User: The target is the DUF7683 domain-containing protein from Pseudomonas.

Target sequence: MKHVIEVFDRQTEDLLLTVDVPASRRKALRALMNWQQPDDEFDGHDLSSEQVKVLEDWTGKSLLGANNVVQLVCTE

Starting minibinder: SRRVTLFVPVPAPNADADVLVVDAEDDRPILERVLRANSSGRLVFEVPAVPEAVRVFTRQLVGGREEEREMKYRLMR

Backbone model:
């Protein structure tokens, strides 16, 4: 199971960046997302700016931007 | 009211796909369209952020075979 952060340009709709959430952060990710059900972690999520700021800290990548759309998805 | 843009992957970029979006709680239809996937292989569309989650069904003809997918997205309100 792998969680991936996807960053898109809102205007061009291009995929700008994909970043893996480190496996070491899986428990922290569950807390960040406040998942209530076991299967919630498999869903796609649009992310709040607050959530994105935490993910920037974990990954060291610039994700937040006025023209960015950021999604969290689960892949196998 | 608030709207959320979703980027939903499909098998083939730069090609049409059928999309059906329903409220994940009661399967009430929200959107039914034919959309063209962009060069990154994504369908891009807006949905209202009223449902907590939506279920997205896509159908795309790839090499003469129908490829169907289901993805669920939870929406930040």

Expert: Every effect on binding described here is calculated from modelled structures, with nothing measured experimentally.

User: What does Lys72→Leu do to the binder?

Expert: It causes a large predicted loss. Leucine keeps the backbone hydrogen bond with target Gly44 and still touches target Asp43, but cannot form lysine's salt bridge to it. Binder Arg74 and Met76 also lose contacts. Positive charge probably suits this acidic patch. The starting design remains the parent.

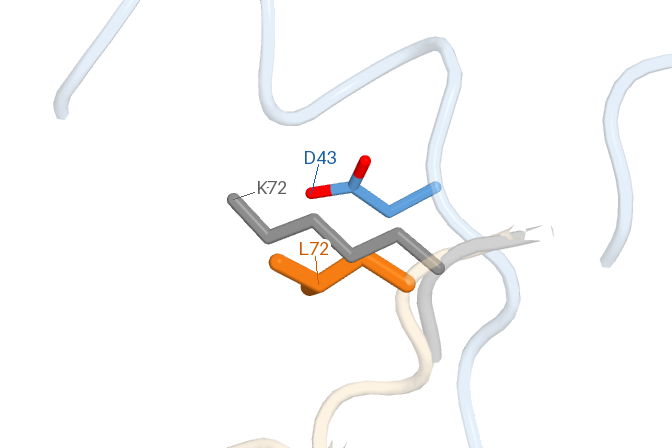
Lys72→Leu beside target Asp43, with the old side chain gray, the new orange and the target blue. In every panel, a dashed line is a polar contact in that particular model; the text follows the consensus of the predictions, so the two can differ.

User: What about Phe7→Tyr with Leu75→Glu?

Expert: This variant is a far poorer predicted binder and is dropped. In the parent, Phe7 nestles against target Phe8, Glu13, Val69 and Gln71, while Leu75 grazes target Asp46. The variant cannot be placed reliably, and the pair leaves the responsible edit unclear.

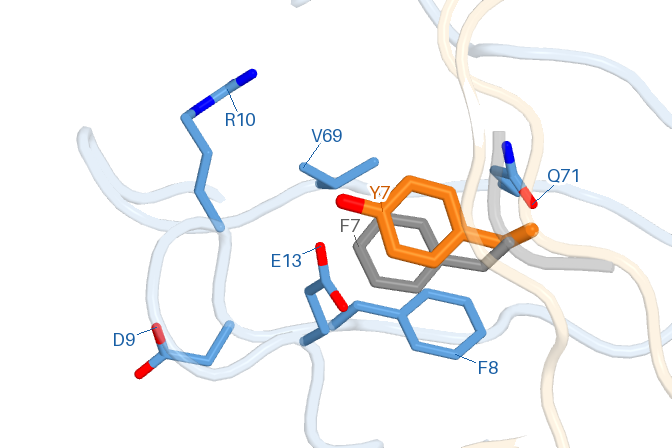
Phe7→Tyr with target Phe8, Glu13, Val69 and Gln71.

User: And Phe7→Trp with Ser40→Phe?

Expert: A large predicted loss, so the parent stays. Both edits add bulk, one in the binder's first strand and one in a loop skimming target Leu15. Crowding is possible, but there is no dependable binding arrangement to inspect.

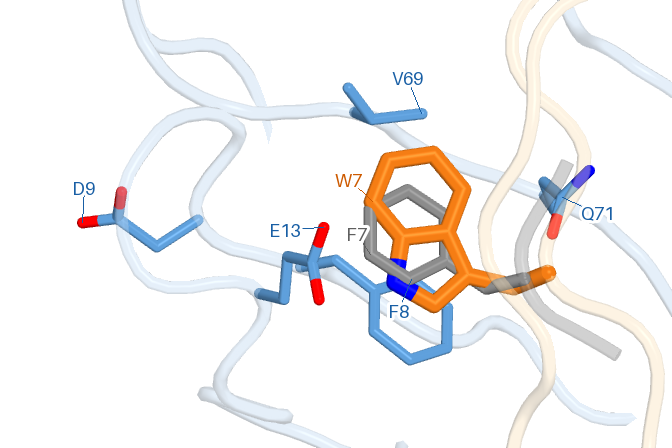
Phe7→Trp with target Phe8, Glu13, Val69 and Gln71.

User: How does Leu43→Ala fare?

Expert: It gives a predicted gain and becomes the parent. Neither side chain, on the binder's fourth strand, keeps in touch with the target, so contacts do not explain the gain.

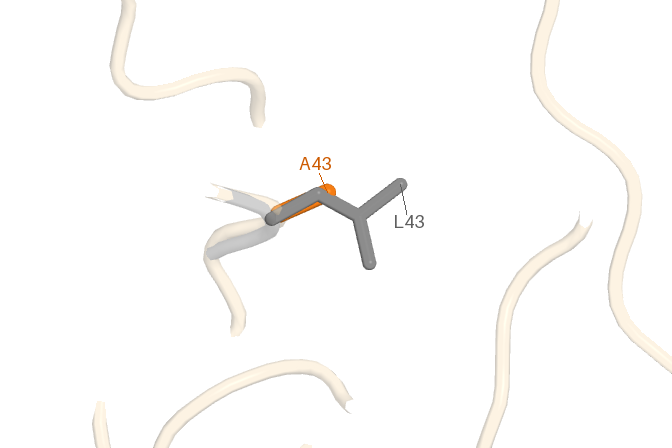
Leu43→Ala, with no target residue close enough to draw.

User: What happens with Tyr73→Trp?

Expert: This is a better predicted binder, and the edit is kept. On the binder's sixth strand, tyrosine rests against target Gly44 alone. Tryptophan also reaches target Gln71 and Val73, and binder Met71 now meets that valine too. The larger ring probably buries more surface, and the gain comes despite binder Lys72 losing its salt bridge.

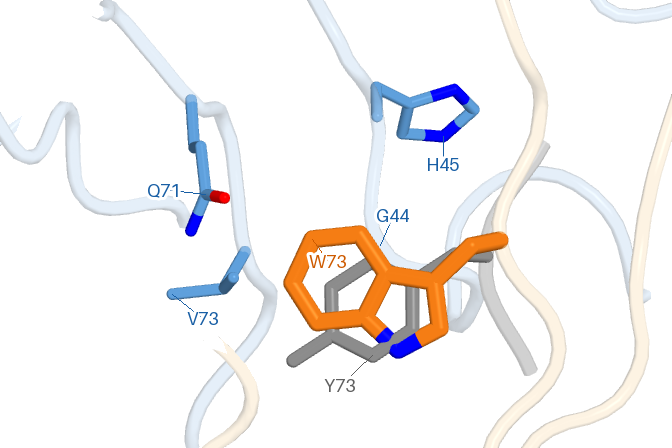
Tyr73→Trp with target Gly44, His45, Gln71 and Val73.

User: And Leu20→Arg?

Expert: Predicted binding is about the same, so the parent stays. Neither residue at this second-strand position makes lasting contact with the target.

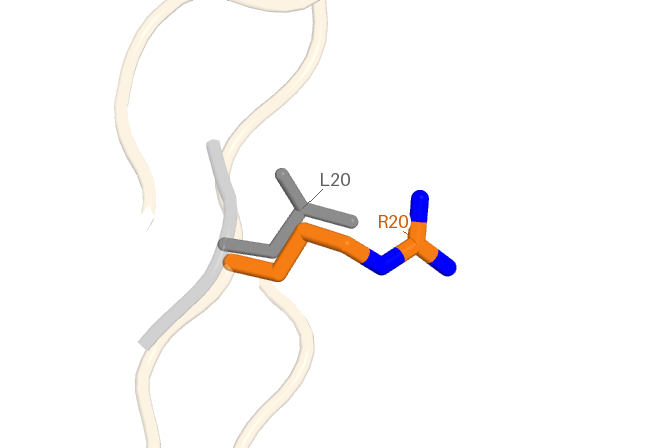
Leu20→Arg, with no target residue nearby.

User: What about Ser40→His?

Expert: There is no clear predicted change, and serine stays. Histidine sits more closely against target Asp14 and Leu15 and hydrogen-bonds to the latter's backbone. However, binder Asn38 loses its hydrogen bond to target Glu13, and binder Met71 leaves target Val73, so the effects may cancel.

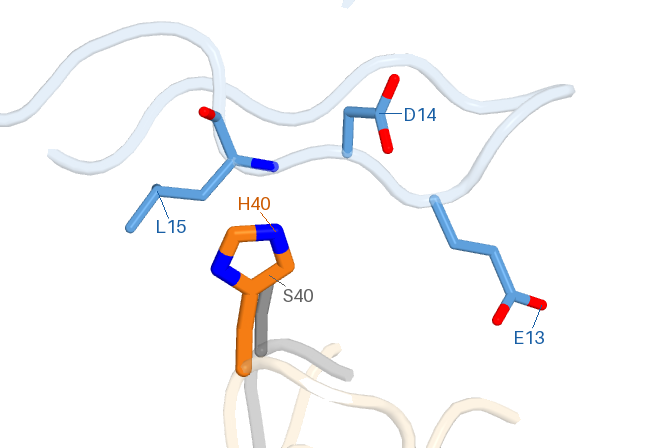
Ser40→His with target Glu13, Asp14 and Leu15.

User: How about Arg3→Leu with Glu52→Arg?

Expert: The prediction is essentially level, and neither edit is kept. Both positions, in the binder's first strand and a loop respectively, lack persistent target contacts before and after.

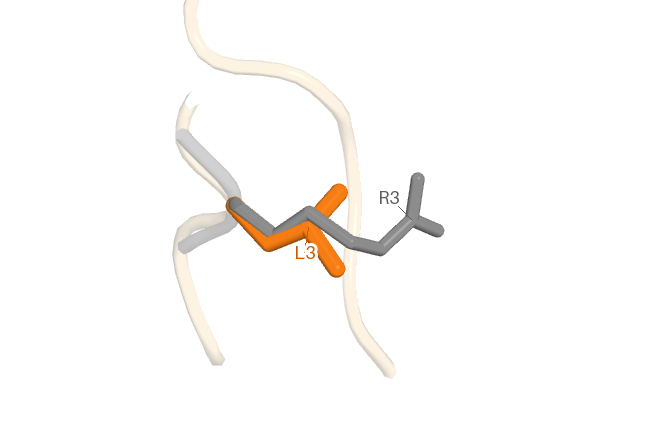
Arg3→Leu, with no target residue nearby.

User: What does Val34→Pro do?

Expert: It leaves predicted binding about where it was, so the parent stands. Neither valine nor proline engages the target consistently from this spot in the third strand.

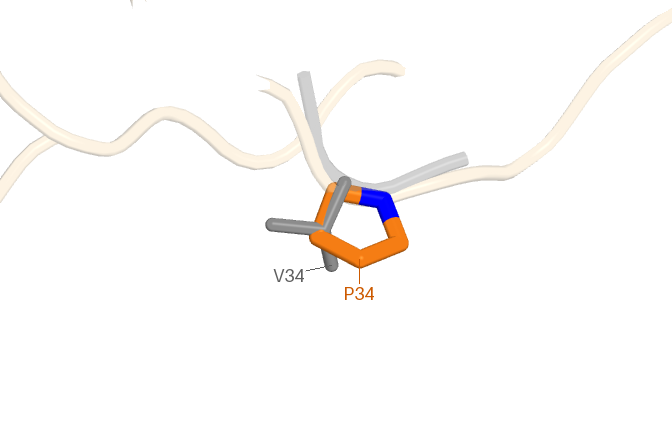
Val34→Pro, with no target residue nearby.

User: And Asn38→Asp with Lys72→Leu?

Expert: Together they bring a large predicted loss and are discarded. Aspartate cannot donate asparagine's hydrogen bond to the backbone of target Glu13, and it puts negative charge near that acidic residue. Leucine keeps lysine's contacts with target Asp43 and Gly44 but removes a positive charge. Either edit could contribute: leucine hurt earlier, though this parent has no Lys72 salt bridge to lose.

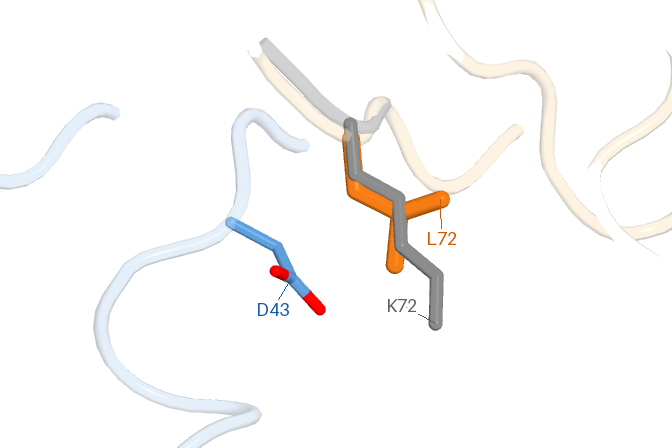
Lys72→Leu beside target Asp43.

User: What comes of Phe7→Glu?

Expert: A much poorer predicted binder, which is set aside. Glutamate keeps the backbone hydrogen bond to target Gln71 and still meets target Phe8 and Glu13, but the packing against target Val69 and Gln71 disappears. A carboxylate likely suits this partly hydrophobic, partly acidic surface less than an aromatic ring does.

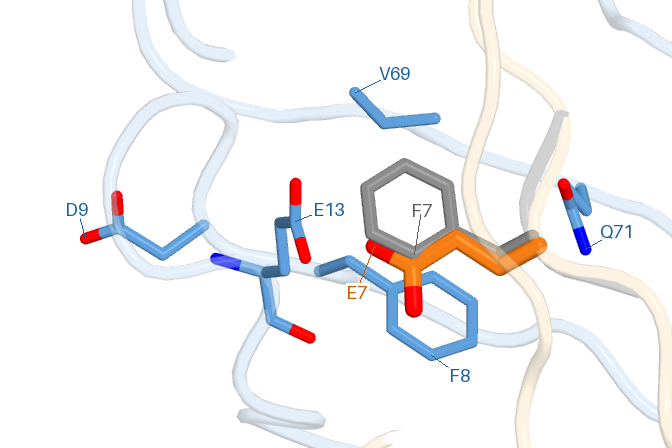
Phe7→Glu with target Phe8, Glu13, Val69 and Gln71.

User: What about Phe7→Arg with Met76→Gln?

Expert: The predicted loss is large, and the parent stays. The edits replace the ring lying against target Phe8 and Val69 and the methionine touching target Asp46. With no trustworthy model of the complex, losing the ring is only a plausible cause.

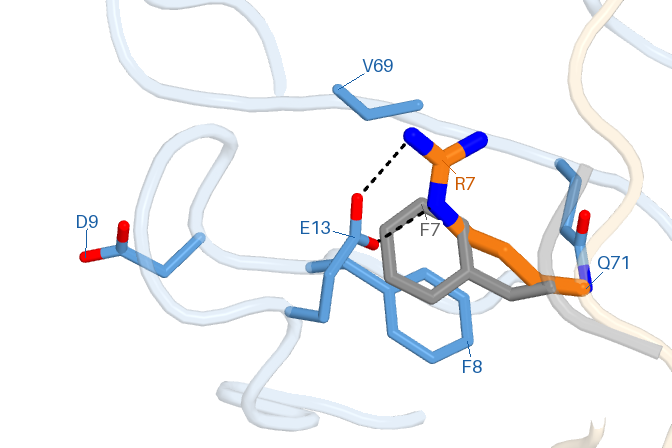
Phe7→Arg with target Phe8, Glu13, Val69 and Gln71.

User: And Leu6→Asn with Phe7→Val?

Expert: This variant is a far poorer predicted binder and is not kept. Of phenylalanine's partners, valine retains only target Phe8, and the backbone hydrogen bond to target Gln71 goes. Binder position 6 is marginal to the interface either way, while binder Val4 and Met76 come away from target Asp46. Valine seems too short to cover the patch, though the asparagine may also unsettle the strand.

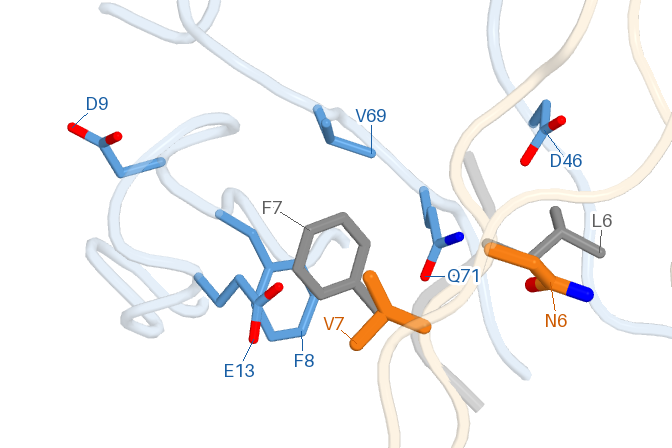
Leu6→Asn and Phe7→Val with target Phe8, Glu13, Asp46, Val69 and Gln71.

User: How does Val34→Pro fare with Met76→Asn?

Expert: The pair yields a predicted gain and becomes the parent. In the binder's terminal loop, methionine touches only target Asp46. Asn76 adds a hydrogen bond from its backbone to that residue and lies against target Leu47 and Ser48. Since Val34→Pro alone was neutral on the same parent, asparagine probably drives the gain, perhaps because a compact polar residue fits this mostly polar stretch.

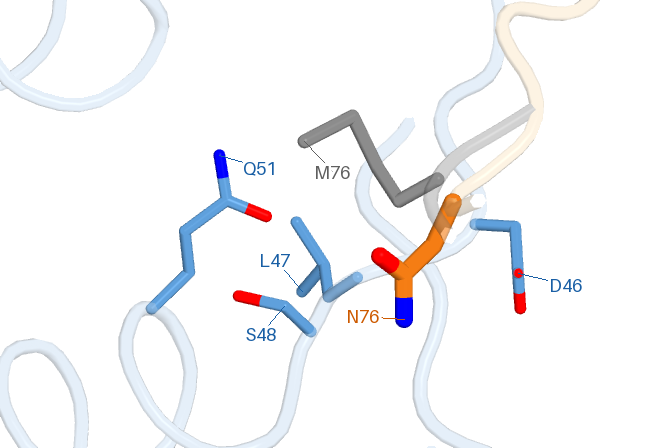
Met76→Asn with target Asp46, Leu47, Ser48 and Gln51.

User: What does Leu75→Glu do alone?

Expert: It produces a large predicted loss, so leucine stays. Leucine only brushes target Asp46, but glutamate might be repelled by it, a tentative reading because no reliable placement emerges. This edit could also account for the earlier loss alongside Phe7→Tyr, leaving tyrosine's own effect unknown.

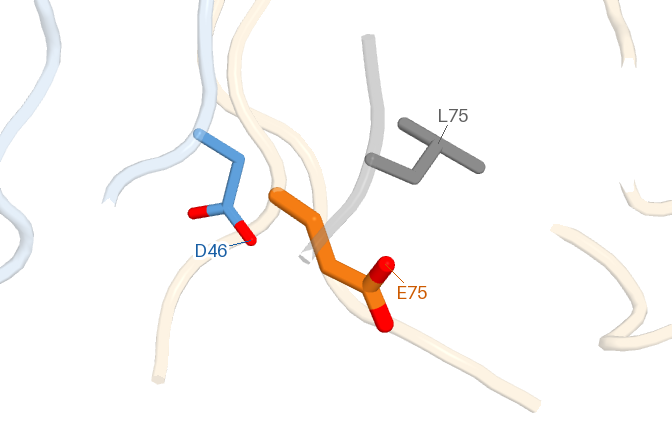
Leu75→Glu near target Asp46, with the variant overlaid on the parent's pose.

User: And Pro51→Leu with Glu52→Arg?

Expert: Predicted binding hardly moves, and neither edit is adopted. These binder loop positions make no sustained target contact in either form. Elsewhere, binder Asn76 rearranges its hydrogen bonding with target Asp46 and trades packing against target Asp46 and Leu47 for Gln51.

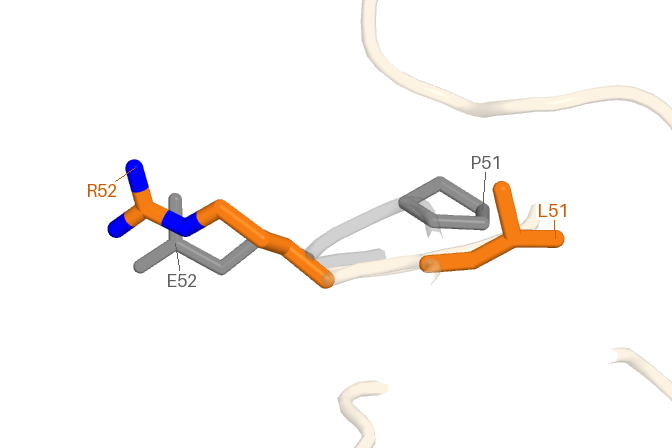
Pro51→Leu and Glu52→Arg, with no target residue nearby.

User: Which design comes out best overall?

Expert: The one carrying Val34→Pro, Leu43→Ala, Tyr73→Trp and Met76→Asn. It is a far better predicted binder than the start, with a confidently modelled interface.

Final sequence: SRRVTLFVPVPAPNADADVLVVDAEDDRPILERPLRANSSGRAVFEVPAVPEAVRVFTRQLVGGREEEREMKWRLNR

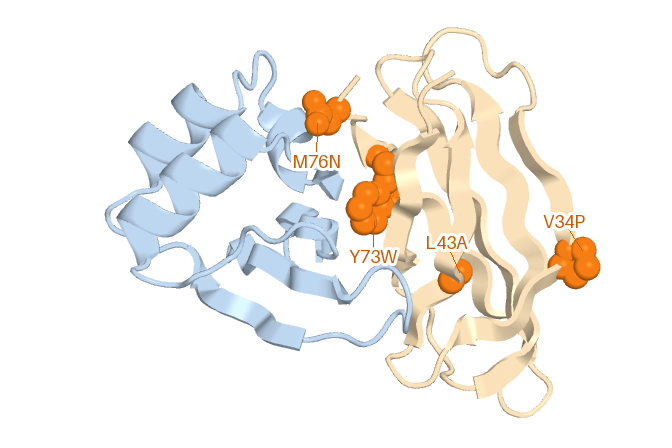
The final complex, with the target pale blue, the binder pale orange and side chains that differ from the start as orange spheres.

User: What does this target want from a binder?

Expert: The predictions favor two aromatic anchors: binder Phe7 against target Phe8, Glu13, Val69 and Gln71, and binder Trp73 against target Gly44, Gln71 and Val73. Flanking the tryptophan, binder Lys72 and Arg74 pair their backbone with the target strand at Gly44 and Asp46 and bring positive charge toward target Asp40 and Asp43. A compact polar asparagine appears to suit binder position 76, and alanine is favored at 43 for reasons the contacts leave open.

The modelled interface also retains binder Asn38 hydrogen-bonded to target Glu13, binder Arg42 salt-bridged to target Glu6, and binder Val4 and Val44 against target Asp46 and Glu13 respectively. No variant isolates these residues or Arg74.

The predictions argue against glutamate at binder positions 7 and 75 and leucine at 72. Other replacements for binder Phe7, and aspartate at 38, also look risky, though that evidence comes only from paired edits.